# Side-chain requirements of a minibinder against a bacterial DUF3802 family protein

The site on this bacterial DUF3802 family protein poses a problem of mixed chemistry. Its helices place carboxylates, which are costly to strip of water, beside aromatic and aliphatic side chains that benefit from burial, and an adjoining loop adds further nonpolar surface. A binder has to accommodate both kinds of group, here with the helices of a 94-residue minibinder.

Target sequence: MNDWIYPEVIECLKGACRSFLEGKITIQDIQSEIYKAENQIVALEEKWLRTILFDAENEIELLIYTVDEKRLDESVTSIIKNILTNIG

Starting binder sequence: LSPSQRRRRERQLKRARERFKRKSDRIPHLFAPFAAQAEESYEAKIAASGSGLNKARLRREYAADKIDVVEDHPTTLARLTGYFNLIVAAILAQ

In silico complex, binder last:
Amino acid sequence: MNDWIYPEVIECLKGACRSFLEGKITIQDIQSEIYKAENQIVALEEKWLRTILFDAENEIELLIYTVDEKRLDESVTSIIKNILTNIG
Amino acid sequence: LSPSQRRRRERQLKRARERFKRKSDRIPHLFAPFAAQAEESYEAKIAASGSGLNKARLRREYAADKIDVVEDHPTTLARLTGYFNLIVAAILAQ
């Protein structure tokens, strides 16, 4: 666990990521949660994380239109696991 | 395309354009706090310095850092535009 400037935002994002991996929320739900976290992380020291979230949310949107429906969850899962790696 | 496929494509394109406008309109707000935070940090260092030469050096460093932070805004917009173009291309290829 890192010392986060916005620990409540990070815990909410972790919970959303885990809920998605458990099949409890949709791809659209996790996109919304990633974007919400992106907008709340406004400290310059955490700009690197906002960049990761920006790219993740946009890549998920692109996957919706470029990956077969049967493989979409797998591709999004890889992105969500990467977010979890970066936030601990 | 069938009429239903054309309507789906039109909905997807509308969604993509609205998404792009919403996110691009947000970018200035996401970067405005960075400039203020950098300014506050350097103002504190400058005020604490007892040397005019150190104050001048710190002002030059601030100007350089401000450029780096400010230029991230157009880079972020360019990346968003790139994603938008890819999404539109993917929709049209369906």
């Amino acid at each position: 666990m890192n010392d986060w400037i916005y620990p409540e935002v990070i815990e909410c994002l972790k919970g959303a990521c885990r809920s998605f991996l458990e099949g409890k929320i949709t791809i659209q739900d996790i996109q919304s949660e990633i974007y919400k976290a992106e907008n709340q992380i406004v400290a310059l020291e955490e700009k690197w994380l906002r960049t990761i979230l920006f790219d993740a949310e946009n890549e998920i949107e692109l996957l919706i239109y470029t990956v077969d429906e049967k493989r979409l969850d797998e591709s999004v899962t890889s992105i969500i696991k990467n977010i979890l790696t970066n936030i601990g | 395309l069938s009429p239903s496929q054309r309507r789906r494509r039109e909905r997807q394109l509308k969604r993509a354009r609205e998404r792009f406008k919403r996110k691009s309109d947000r970018i200035p707000h996401l970067f405005a706090p960075f400039a203020a935070q950098a300014e506050e940090s350097y103002e504190a260092k400058i005020a604490a310095s007892g040397s005019g030469l150190n104050k001048a050096r710190l002002r030059r460093e601030y100007a350089a850092d401000k450029i780096d932070v400010v230029e991230d805004h157009p880079t972020t917009l360019a990346r968003l535009t790139g994603y938008f173009n890819l999404i539109v291309a993917a929709i049209l290829a369906q």

All structures and changes in binding described here come from computational prediction, and none is a laboratory measurement. The designs form a ranked series in which each is compared with the current lead, the best design up to that point. Every edit is made in the binder.

## The acidic center and its nonpolar neighbors

K23G leaves predicted affinity about where it is in the starting design. The helix 1 lysine lies against target Y35 and pairs with target E57, whereas glycine makes no persistent contact. Binder R22 takes over both interactions, which may explain the tolerance, although binder T76 and A90 lose their packing.

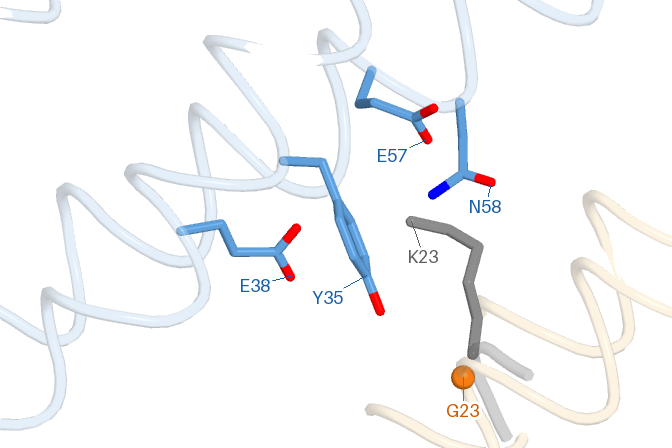
The K23G edit with target Y35, E38, E57 and N58, showing the old side chain in gray, the new one in orange and target residues in blue. The close-ups each come from a single predicted structure, whose polar contacts are dashed; a bond that most other predictions lack is treated as absent in the text.

With L80K, on helix 2, computed binding is essentially unchanged. Lysine keeps leucine's contact with target F54 and adds a salt bridge to target E57 and a hydrogen bond to target N58. Binder R19 and Y83 meanwhile lose their hydrogen bonds to target N58 and D55, respectively, so gains and losses may cancel.

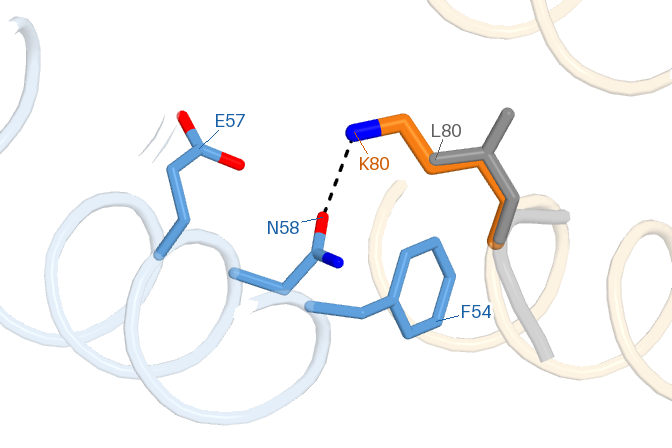
The L80K edit with target F54, E57 and N58.

K23Y is neither favored nor disfavored by the calculation. Tyrosine still touches target Y35 and replaces the salt bridge to target E57 with packing and a hydrogen bond, while binder R26 gains a salt bridge to target E38. Together with the glycine design, this suggests that position 23 need not carry a charge.

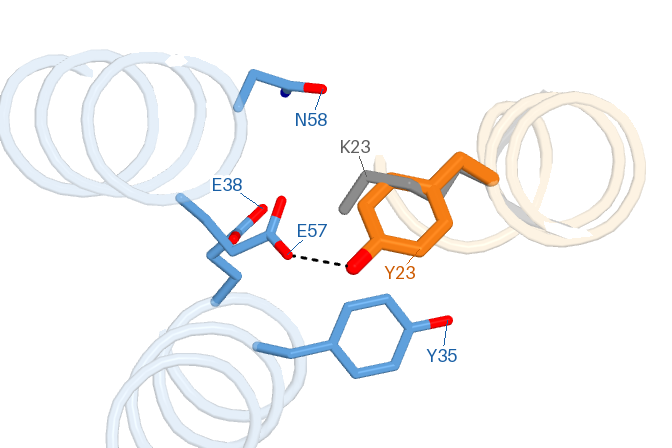
The K23Y edit with target Y35, E38, E57 and N58.

Predicted affinity falls with Y83R. On helix 2, the tyrosine hydrogen-bonds to target D55 and rests against target N58 and E59. Arginine retains the N58 contact and forms salt bridges with D55 and E59, an apparently good match for an acidic surface. Those ion pairs may fail to repay the cost of desolvating and ordering a flexible side chain in place of a rigid ring.

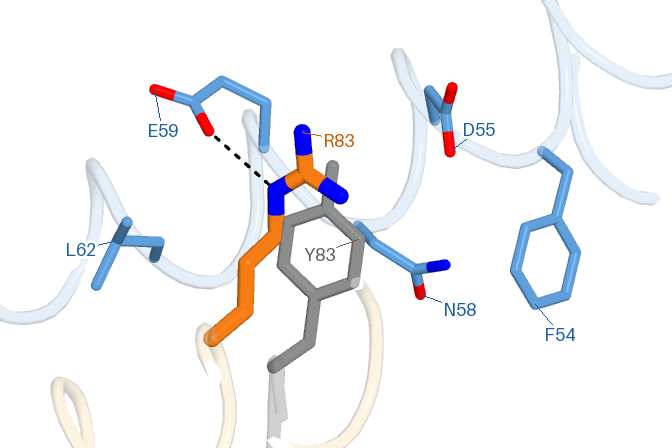
The Y83R edit with target F54, D55, N58, E59 and L62.

L86W is computed to be neutral. Leucine and tryptophan at this helix 2 position both touch only target L62, so the larger ring finds no additional partner.

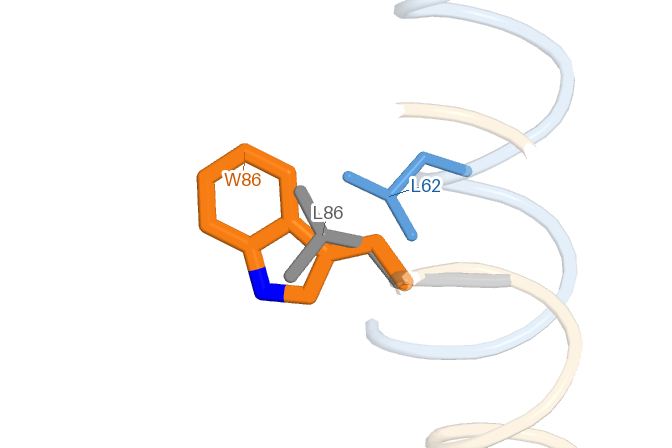
The L86W edit with target L62.

Computed binding holds steady with R19H. The helix 1 arginine forms salt bridges with target E57 and E61 and a hydrogen bond with target N58. Histidine sits against these same residues and hydrogen-bonds to E57, while binder K23 gains a salt bridge to target E38. These contacts plausibly offset the lost ion pairs.

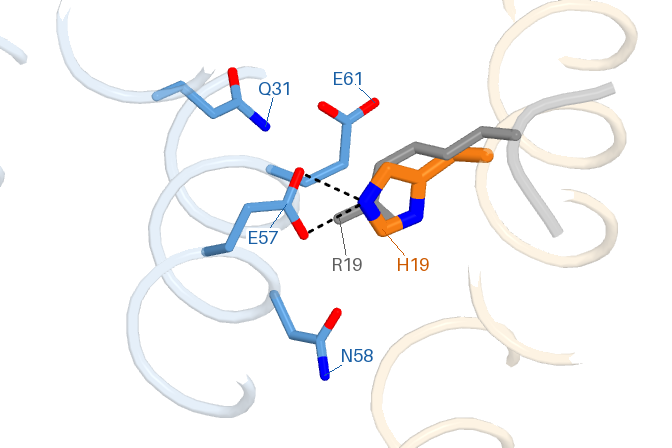
The R19H edit with target Q31, E57, N58 and E61.

L86Q makes no appreciable difference to predicted affinity, and the starting design remains the current lead. Glutamine preserves leucine's contact with target L62, presumably through its methylene groups.

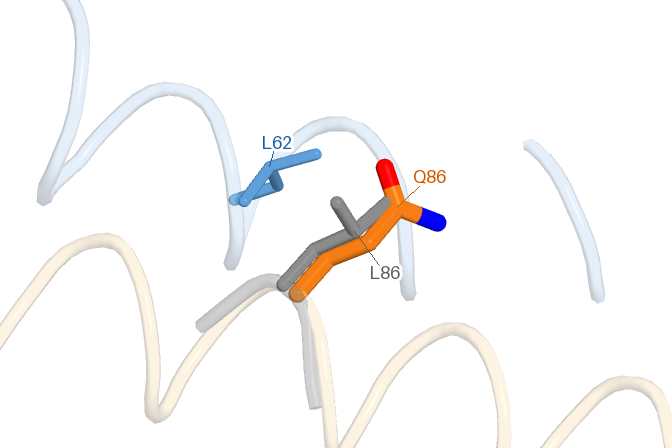
The L86Q edit with target L62.

## The target loop and the surroundings of E61

F34I is computed to be favorable, and this design becomes the current lead. Phenylalanine on helix 1 contacts target A43, L44, K47 and R50. Isoleucine keeps only R50 from that set and engages V42 in the target loop. Its compact, branched side chain may let the binder seat differently against the loop. A new hydrogen bond from binder Q94 to the backbone of target Y65, at the opposite end of the site, is consistent with such a shift.

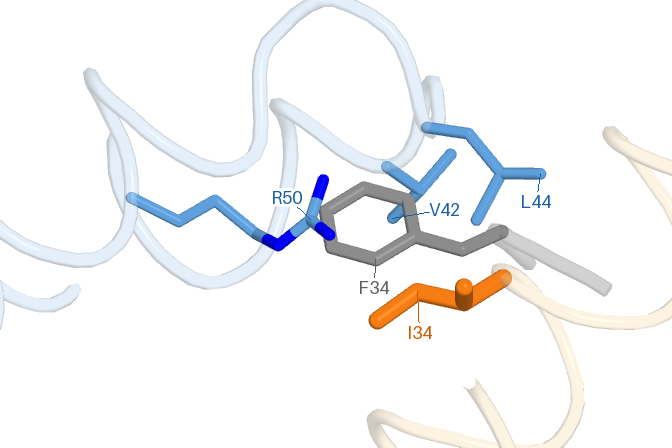
The F34I edit with target V42, L44 and R50, with the old binder superimposed on the new pose.

Added to the F34I design, R15K leaves computed binding much the same. The helix 1 arginine pairs with target E61, but lysine finds no lasting partner despite having the same charge. This salt bridge appears dispensable, perhaps because binder R19 also engages E61.

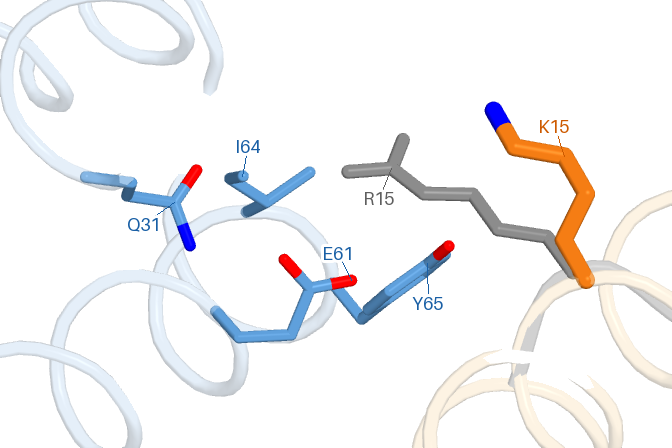
The R15K edit with target Q31, E61, I64 and Y65.

The calculation is indifferent to I87V. Isoleucine on helix 2 touches target E61, L62 and Y65. Valine, one carbon smaller, loses E61 but still reaches the leucine and tyrosine, which seems sufficient.

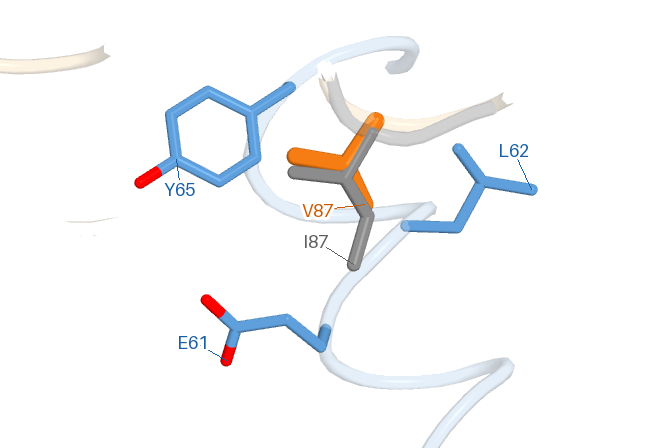
The I87V edit with target E61, L62 and Y65.

With A38S, computed binding goes down. In the current lead, this helix 1 alanine sets its methyl group against L44 of the target loop, whereas serine holds no consistent contact. A hydroxyl probably suits that nonpolar neighbor poorly. Elsewhere, binder D72 gains a salt bridge to target R50, and binder R26 loses its hydrogen bond to target N39.

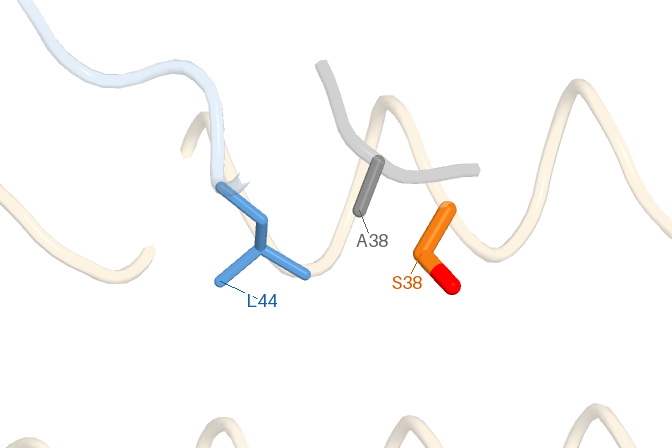
The A38S edit with target L44.

## The nonpolar flanks of the site

I91W is disfavored by the calculation. Both side chains meet target Y65 near the end of helix 2, but with tryptophan the hydrogen bonds from binder Q94 to the Y65 backbone and from binder R26 to target N39 disappear. The bulky indole may disturb the seating of the binder while reaching no new target residue.

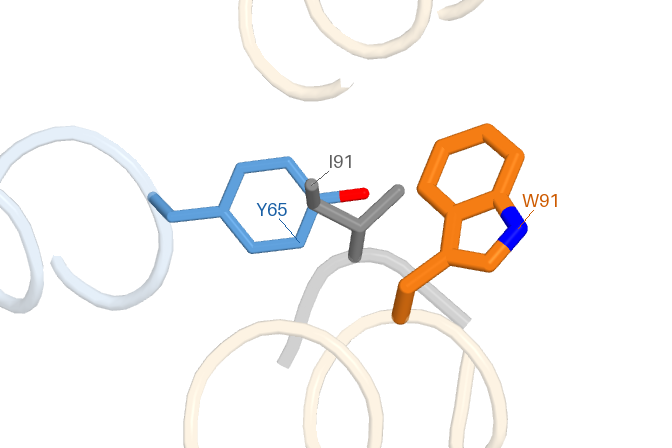
The I91W edit with target Y65.

Predicted affinity is about level after L86S. Even serine maintains the contact that leucine makes with target L62. Alongside the tryptophan and glutamine designs, this points to a position with little preference for size or polarity.

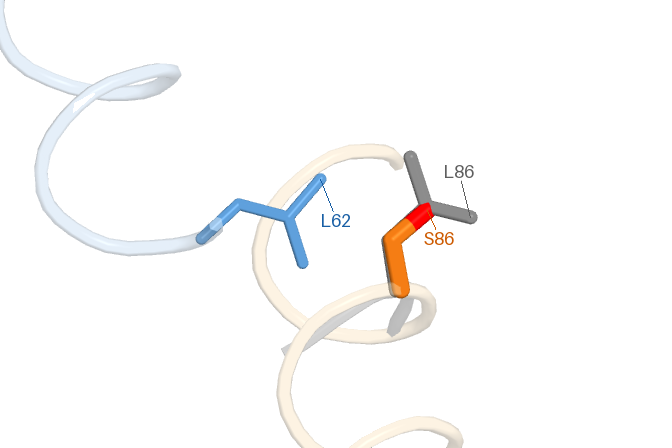
The L86S edit with target L62.

I87D has no clear effect on computed binding. Aspartate stays against target Y65, gives up isoleucine's packing with target E61 and L62, and brings a negative charge close to E61. Such changes would ordinarily be costly. Binder K23 gains a hydrogen bond to target N58, but the contacts do not really explain the tolerance.

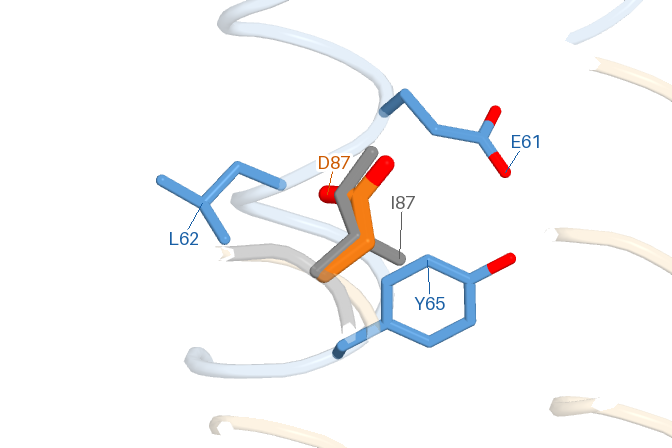
The I87D edit with target E61, L62 and Y65.

For Q12L, predicted affinity neither rises nor falls appreciably, so the F34I design is still the current lead. Glutamine and leucine both lean on target Y65 from helix 1, and the more hydrophobic side chain brings no evident advantage.

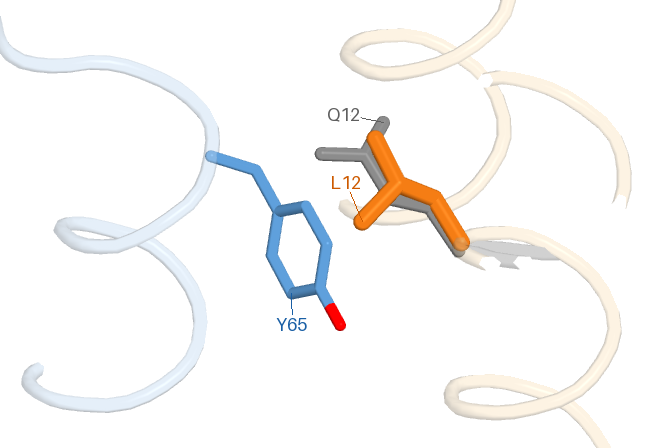
The Q12L edit with target Y65.

Predicted affinity increases with P33A, and the edit is carried forward. Proline and alanine both contact target V42. Nearby, binder L30 gains packing against target R50, while binder R26 loses its hydrogen bond to target N39. Because proline lacks the amide hydrogen used in helical hydrogen bonding, alanine may allow a more regular helix 1 that fits the loop more closely.

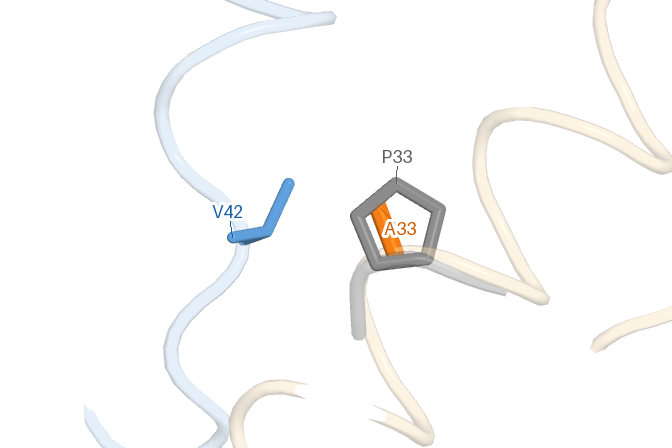
The P33A edit with target V42.

## The interface as a whole

The best design of the series combines F34I and P33A. Its computed binding is far better than that of the starting design, and its interface is predicted with confidence.

Final binder sequence: LSPSQRRRRERQLKRARERFKRKSDRIPHLFAAIAAQAEESYEAKIAASGSGLNKARLRREYAADKIDVVEDHPTTLARLTGYFNLIVAAILAQ

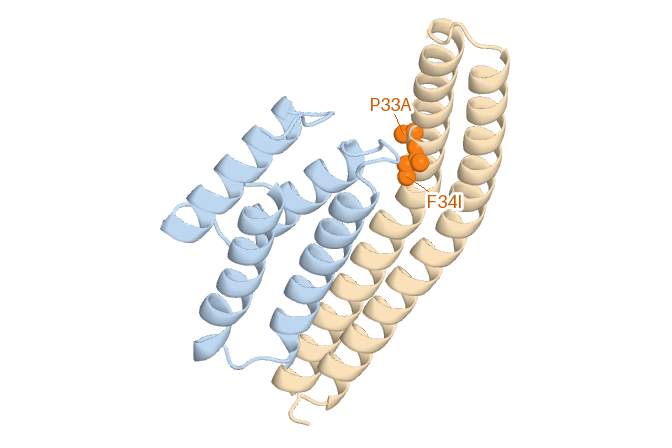
The final complex, with the target in pale blue, the binder in pale orange and the side chains that differ from the start as orange spheres.

At the target loop, the predictions favor compact nonpolar side chains on a helix uninterrupted by proline. Binder A33 and I34 meet target V42, binder A38 meets target L44, and binder L30 joins I34 against target R50. Proline at 33, phenylalanine at 34 and serine at 38 all fare worse in the calculation.

Along the target helix, the predictions favor tyrosine over arginine at binder position 83, where the ring covers target F54, N58 and E59 and the hydroxyl reaches target D55. They also favor isoleucine over bulky tryptophan at position 91, beside target Y65. Binder T76, R79 and L80 complete the modelled cover of F54, although the first two are not varied here.

Binder R15, R19 and K23 supply positive charge opposite target E57 and E61, yet each can be replaced singly at little predicted cost, and positions 12, 80, 86 and 87 likewise accept the substitutions tried. Adding salt bridges at position 80 or 83 brings no computed benefit. Overall, the predictions favor a close nonpolar fit at the loop and a retained tyrosine at the center over further charge pairing with this acidic surface.